Mutating a minibinder against hydroxymethylglutaryl-CoA reductase

The target is hydroxymethylglutaryl-CoA reductase from the TACK group, possibly a single domain of it.

Target sequence: MAIPYVKGSLKNIDKDGDGVPDHIQFKLVNHIGSGSVYVSRVQVLVNGEDLTENTTFKIGDSPPRPAKAPGYVSSNYGDEILVEIKHNGKIGPGRHKIKLAVESSFGPYVLEFEDTI

Starting binder, the first template: QSINIRALYAQFSPSDRRRARRFFRQIRRAKSRREAIRILRRMKRAMPPQYNFAINVAIFMLQ

A model of the two together, with the target as the first chain:
């Protein structure tokens, strides 16, 4: 697995404190190696809905970046990748399917997983 | 199932492309995903470590 999902890391968080979770969050790990690659876009689907516009990635200690933003992505082997997706309260407890389609200079790479909140 | 060999080739310097020429020929002629992965692993051992990331990406794209 090039970028494994951290089993059990999927959670629903309430960032605005109104009692209704509004973001989901999960972790991946870079098991490819240390390097850089040009990424044009990371498409993100939750239960088949495209939430790419609502998604940020934080790689290691770097600032969060939008999933839709093109650019070079640098990472060291073993870096934790924190993915955060705003959903405005429409994702609740239960089983959820996550799909990420990374569009890079090497072509598409698809990661899919399912977990429970 | 085809490897994006052009993307991998583009990562190599002109001089290292010459050194890797036999490997690229072998990858293009590989008859299975497993054979291509074996060739890529041999290539990783033979080439300077700065190419490990790109070779690893190629391996993972075949899996």
């Amino acid at each position: 697995m090039a970028i494994p999902y951290v089993k059990g890391s999927l959670k629903n968080i309430d960032k605005d404190g109104d009692g209704v979770p509004d973001h989901i969050q999960f972790k991946l790990v870079n098991h490819i190696g240390s390097g850089s690659v040009y990424v044009s876009r990371v498409q993100v689907l939750v239960n088949g809905e495209d939430l790419t516009e609502n998604t940020t990635f934080k790689i290691g200690d770097s600032p969060p970046r939008p999933a839709k933003a093109p650019g070079y992505v640098s990472s060291n082997y073993g870096d934790e990748i924190l993915v955060e997706i705003k959903h405005n309260g429409k994702i609740g407890p239960g089983r959820h399917k996550i799909k990420l389609a990374v569009e890079s200079s090497f072509g598409p790479y698809v990661l899919e997983f399912e977990d429970t909140i | 199932q085809s490897i994006n060999i052009r993307a991998l080739y583009a990562q190599f310097s002109p001089s290292d492309r010459r050194r890797a020429r036999r490997f690229f020929r072998q990858i293009r002629r590989a008859k299975s995903r497993r054979e291509a992965i074996r060739i890529l692993r041999r290539m990783k051992r033979a080439m300077p470590p700065q190419y490990n990331f790109a070779i690893n990406v190629a391996i993972f794209m075949l899996q």

All structures and binding outcomes here are computer predictions, not measurements.

Q: What happens when binder methionine 61, in helix 4, is changed to glutamate?

A: Predicted binding is reduced, so the template stays. Met61 lies against the target's Phe106, Gly107 and Tyr109, whereas the mutant cannot be placed reliably on the target. A charge is probably costly beside these aromatic rings, with nothing to replace the water it gives up.

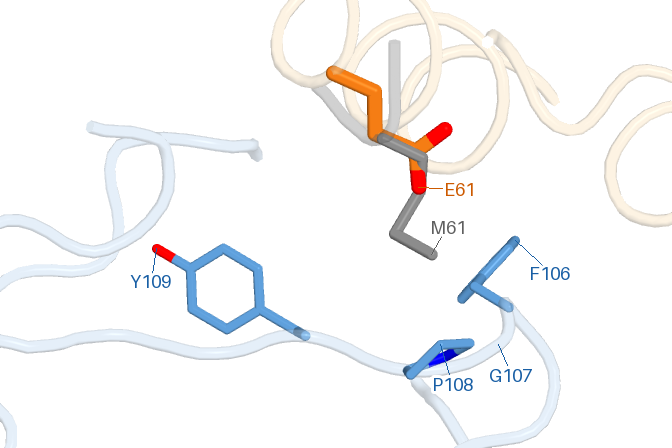
Methionine 61 to glutamate beside Phe106, Gly107, Pro108 and Tyr109, with the old side chain gray, the new one orange and target residues blue. Dashes in these pictures mark polar contacts in a single prediction; the text goes by what most predictions agree on, which may be fewer bonds.

Q: How does the binder fare with valine 57 to leucine and phenylalanine 60 to valine, both in helix 4?

A: It is far more likely to bind, by the model, and becomes the template. Val57 meets only the target's Phe106, while the longer leucine also reaches Ile32 and Val37. Position 60 keeps target Ala2 but trades Ile32 for Tyr109. The nonpolar surfaces plausibly fit more closely, though this mutant cannot divide the credit between its mutations.

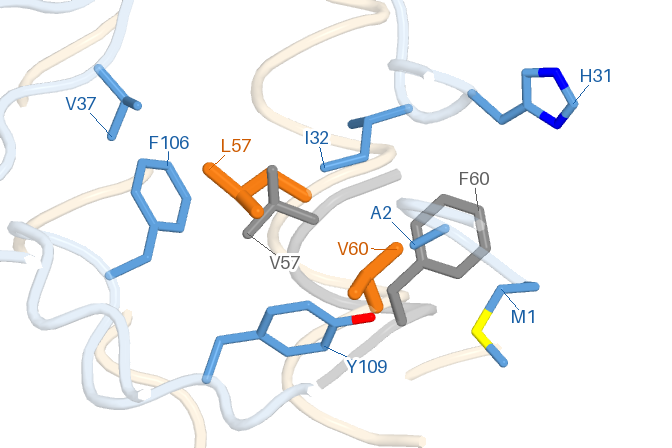
Valine 57 to leucine and phenylalanine 60 to valine, with target Ala2, Ile32, Val37, Phe106 and Tyr109.

Q: What does alanine 7 to aspartate do in helix 1?

A: It is expected to hurt greatly and is discarded. Ala7 rests against the target's Phe106, and with aspartate the model finds no dependable binding arrangement. A small methyl group suits an aromatic neighbour, whereas a carboxylate there is probably poorly solvated.

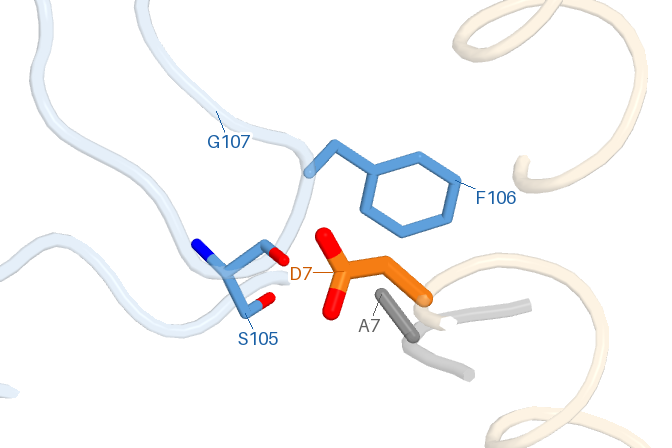
Alanine 7 to aspartate, with target Ser105, Phe106 and Gly107.

Q: What follows from leucine 8 to isoleucine in helix 1, together with phenylalanine 53 to isoleucine in helix 4?

A: Predicted binding falls sharply, and neither mutation is kept. In the template, Leu8 touches the target's Phe106 and Phe53 spreads along the target from Ile32 to Val37. The mutant's position is uncertain. Isoleucine may be a poor substitute for a flat ring over that glycine- and serine-rich stretch, but either mutation could be responsible.

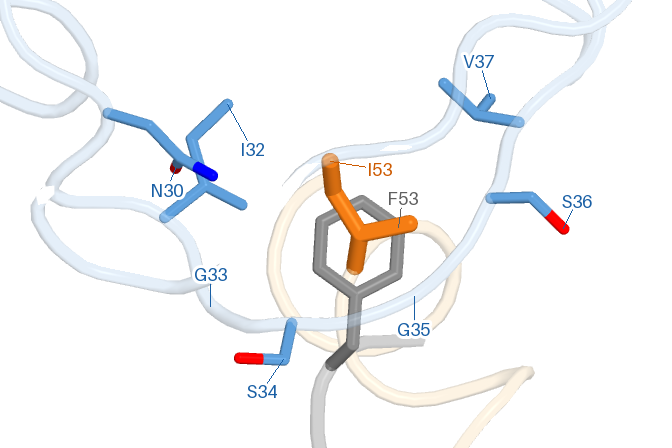
Phenylalanine 53 to isoleucine, with target Ile32 through Val37.

Q: What is the effect of isoleucine 3 to leucine, in the loop at the binder's N-terminus?

A: Predicted binding is improved, making this the template. Ile3 has no lasting contact, but Leu3 reaches the target's Phe106. Binder Asn4 also gains a backbone-to-backbone hydrogen bond with Phe106, and binder Gln11 bonds to the backbone of target Ser36. Moving the side chain's branch outward may let the loop settle against the target.

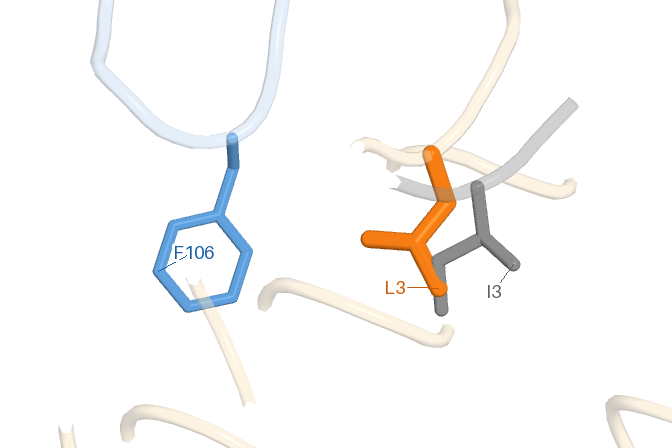
Isoleucine 3 to leucine, with target Phe106.

Q: What if leucine 57 goes back to valine?

A: The mutant is less likely to bind, by the model, so leucine stays. Valine keeps the target's Phe106 but lets go of Ile32 and Val37. Binder Gln11 loses target Phe106 and its bond to Ser36, and binder Phe53 loses Val37. This isolates one half of the earlier double mutant and suggests that leucine's reach matters in its own right.

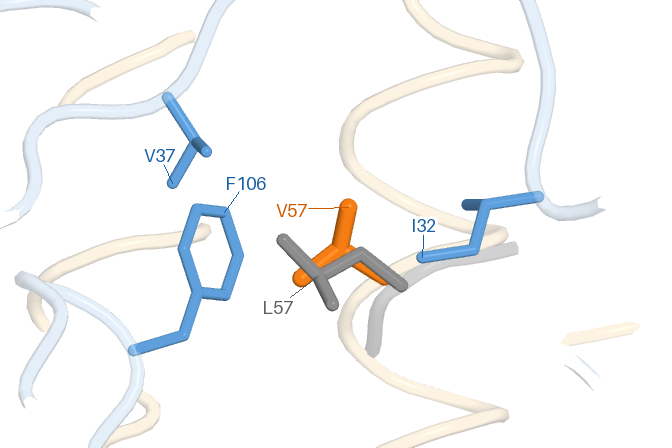
Leucine 57 to valine, with target Ile32, Val37 and Phe106.

Q: How do leucine 8 to methionine and valine 60 to isoleucine work together?

A: The pair is expected to hurt badly, and the template stands. Met8 meets the target's Phe106 as leucine does, and Ile60 adds target Ile32 to valine's contacts with Ala2 and Tyr109. These contacts do not explain the drop, and neither mutation can be singled out.

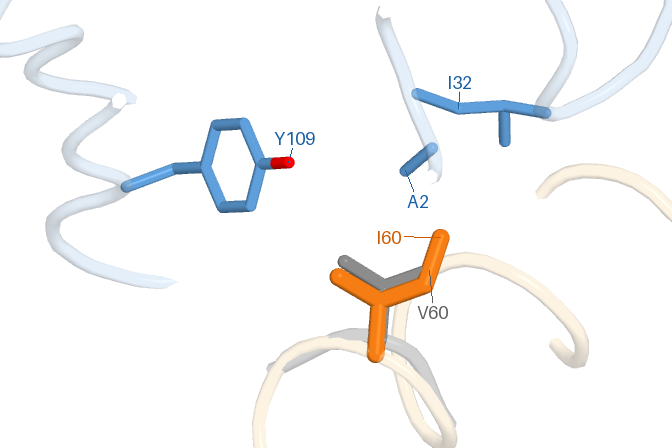
Valine 60 to isoleucine, with target Ala2, Ile32 and Tyr109.

Q: What comes of methionine 61 to valine?

A: This is expected to help, and the mutant becomes the template. Methionine here spans the target's Phe106 through Tyr109, while valine touches only Phe106 and Gly107. Binder Ala54 gains target Phe106 and binder Leu57 gains Tyr109, although Gln11 loses its bond to target Ser36 and Val60 leaves target Ala2. A compact nonpolar group may let helix 4 seat itself better.

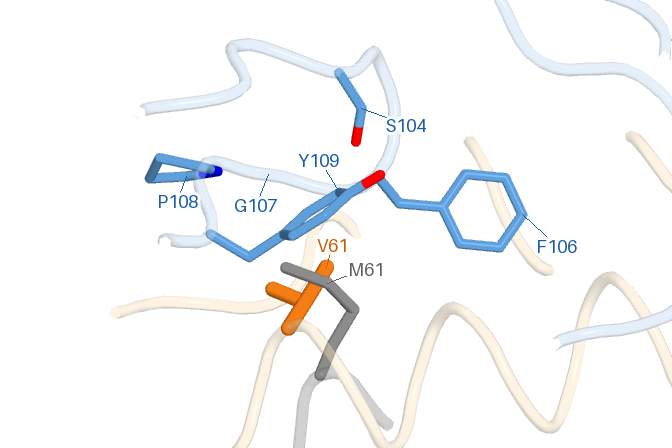
Methionine 61 to valine, with target Ser104 and Phe106 through Tyr109.

Q: What happens with leucine 3 to alanine?

A: Predicted binding is reduced, and leucine is retained. Where Leu3 leans on the target's Phe106, alanine only grazes Ser105 and Phe106. Binder Asn4 loses a hydrogen bond to the backbone of target Ser105, and binder Leu8 and Gln11 leave Phe106, although Val60 regains target Ala2. Leucine seems to anchor the loop and the helix that follows it.

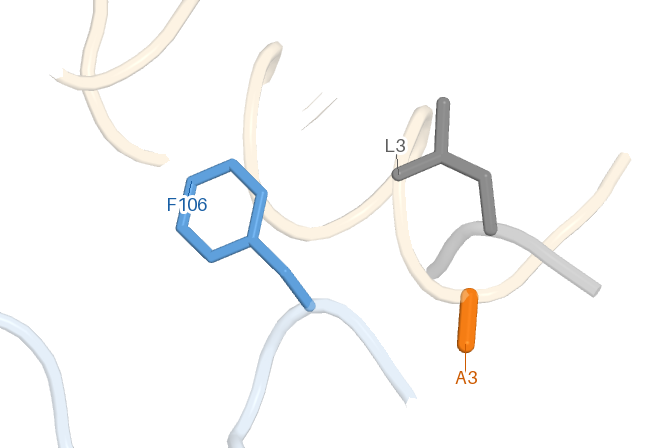
Leucine 3 to alanine, with target Phe106.

Q: What does the model make of alanine 7 to proline with valine 61 to isoleucine?

A: It finds the mutant much less likely to bind, so both are dropped. Each new residue keeps its predecessor's target partners, Ser105 and Phe106 at position 7, and Phe106 and Gly107 at 61. Binder Val60 regains target Ala2, but Leu3 leaves target Phe106 and Asn4 loses its bonds to Ser105 and Phe106. Proline lacks a backbone NH and may distort helix 1 and the adjoining loop, though isoleucine could contribute.

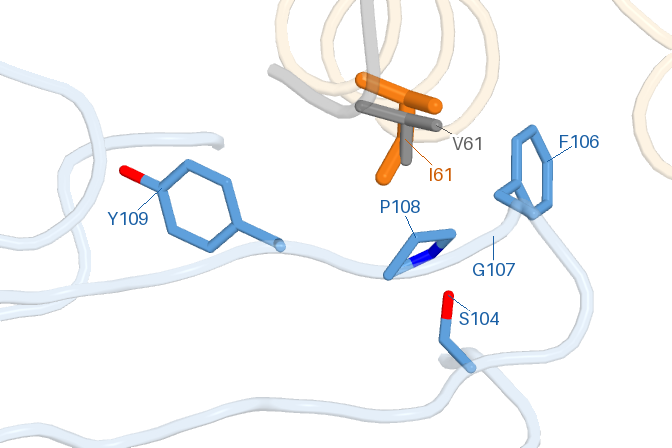
Valine 61 to isoleucine, with target Ser104 and Phe106 through Tyr109.

Q: How does helix 4 take leucine 57 to isoleucine and alanine 58 to leucine?

A: Predicted binding is greatly reduced, and the template is kept. Ile57 holds the target's Val37 and Phe106 but gives up Ile32 and Tyr109. Leu58 only brushes Phe106, against which the smaller alanine sits. Binder Val60 regains target Ala2, while Leu3, Gln11 and the backbone bond of Asn4 all part from target Phe106. Different branching at 57, extra bulk at 58, or both may disturb the fit around that ring.

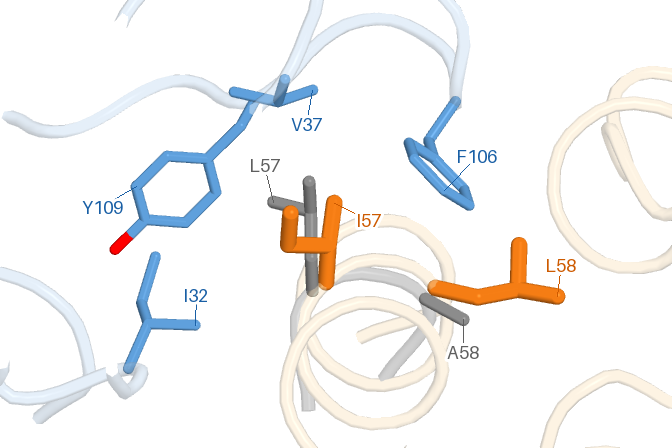
Leucine 57 to isoleucine and alanine 58 to leucine, with target Ile32, Val37, Phe106 and Tyr109.

Q: What results from glutamine 11 to isoleucine in helix 1, paired with phenylalanine 53 to serine?

A: The mutant is far less likely to bind, by the model, and is set aside. Ile11 still touches the target's Phe106, and binder Val60 picks up target Ile32. Ser53 meets target Gly33 and bonds to the backbone of Ser34, but abandons the rest of the stretch from Ile32 to Val37. The hydrogen bond probably cannot repay the lost ring, although the mutation at 11 may share the blame.

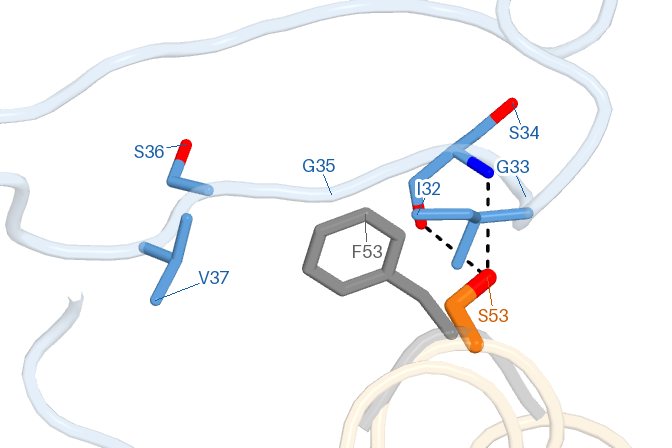
Phenylalanine 53 to serine, with target Ile32 through Val37.

Q: What about alanine 7 to lysine combined with leucine 57 to methionine?

A: These mutations are expected to hurt and are not carried forward. Lys7 keeps alanine's contacts with the target's Ser105 and Phe106. Met57 retains target Ile32 and Phe106 but misses Val37 and Tyr109. Binder Val60 gains target Ile32, while Leu3 slips off Phe106. The cost may come from lysine's bulk and charge, methionine's narrower shape, or both.

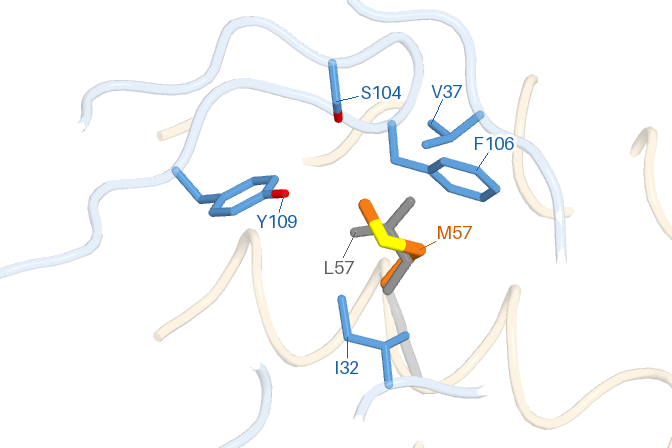
Leucine 57 to methionine, with target Ile32, Val37, Ser104, Phe106 and Tyr109.

Q: What does valine 60 to threonine do?

A: Predicted binding is essentially unchanged, so valine stays. Threonine keeps the contact with the target's Tyr109 and adds Ala2. The two side chains have nearly the same shape, and tolerance of a hydroxyl suggests that this position is partly exposed to water.

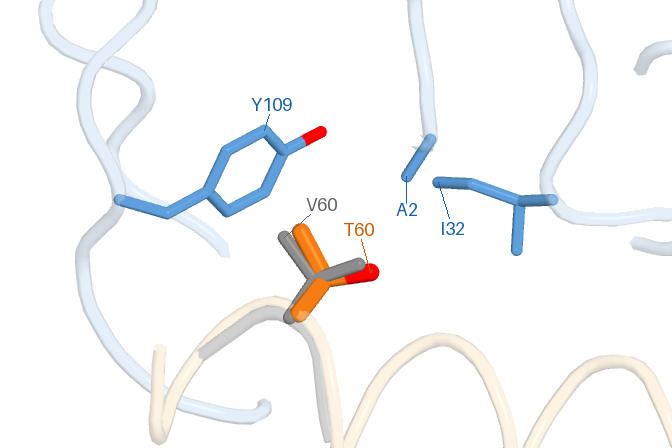
Valine 60 to threonine, with target Ala2, Ile32 and Tyr109.

Q: How does the binder respond to phenylalanine 53 to valine and asparagine 56 to aspartate, both in helix 4?

A: Predicted binding drops steeply, and neither is adopted. In the template, Phe53 covers the target from Ile32 to Val37, while Asn56 touches Ile32 and hydrogen-bonds to its backbone. The mutant has no trustworthy placement. Valine offers much less surface, and aspartate lacks asparagine's side-chain hydrogen-bond donor, so either could be the cause.

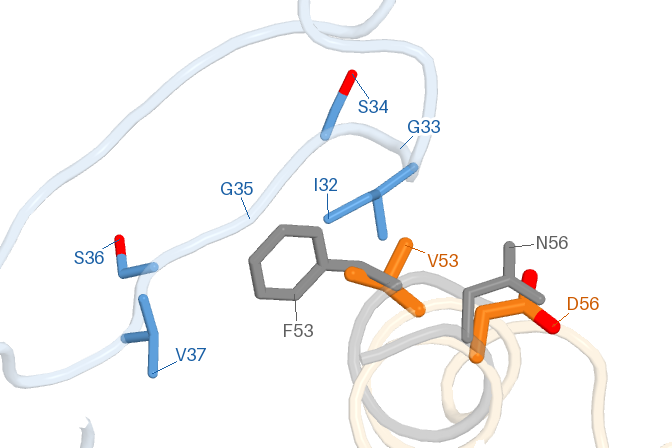
Phenylalanine 53 to valine and asparagine 56 to aspartate, with target Ile32 through Val37.

Q: What is the effect of leucine 8 to phenylalanine?

A: The mutant is about as likely to bind, by the model, and the template remains. Both side chains contact the target's Phe106. There seems to be room for a ring here, but no evident benefit from it.

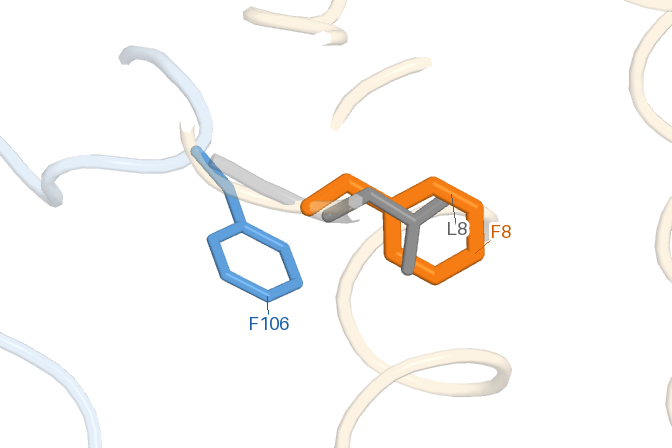
Leucine 8 to phenylalanine, with target Phe106.

The best design carries isoleucine 3 to leucine, valine 57 to leucine, phenylalanine 60 to valine and methionine 61 to valine. The model is confident in its interface and finds it far more likely to bind than the starting binder.

Final sequence: QSLNIRALYAQFSPSDRRRARRFFRQIRRAKSRREAIRILRRMKRAMPPQYNFAINLAIVVLQ

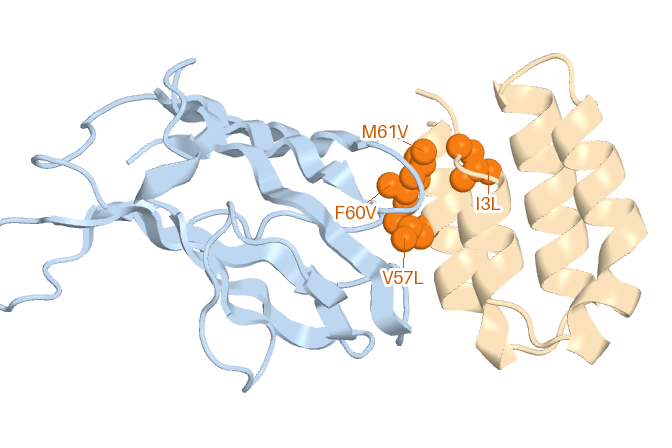
The whole final complex, with the target pale blue, the binder pale orange and side chains that differ from the start as orange spheres.

The predictions favor a binder that surrounds the target's loop residue Phe106 with mostly nonpolar side chains. On one side, they favor leucine at binder position 3, alanine at 7 and leucine or phenylalanine at 8, with Gln11 alongside and Asn4 bonding to the backbone of target Ser105 and Phe106. In helix 4, they favor leucine at 57, bridging target Phe106 to Ile32, Val37 and Tyr109, and a compact valine at 61, with alanines at 54 and 58 also against the ring. Valine or threonine suits position 60, beside target Tyr109.

The other main contact is binder Phe53 lying along target Ile32 to Val37, supported by the bond from binder Asn56 to the backbone of Ile32. Every mutant lacking that ring fares far worse in the model, although each carries a second mutation. The predictions argue against acidic residues at 7 and 61 and against shortening the leucines at 3 and 57. With less certainty, since these appear only in pairs, they also discourage proline or lysine at 7, bulk at 58 and aspartate at 56.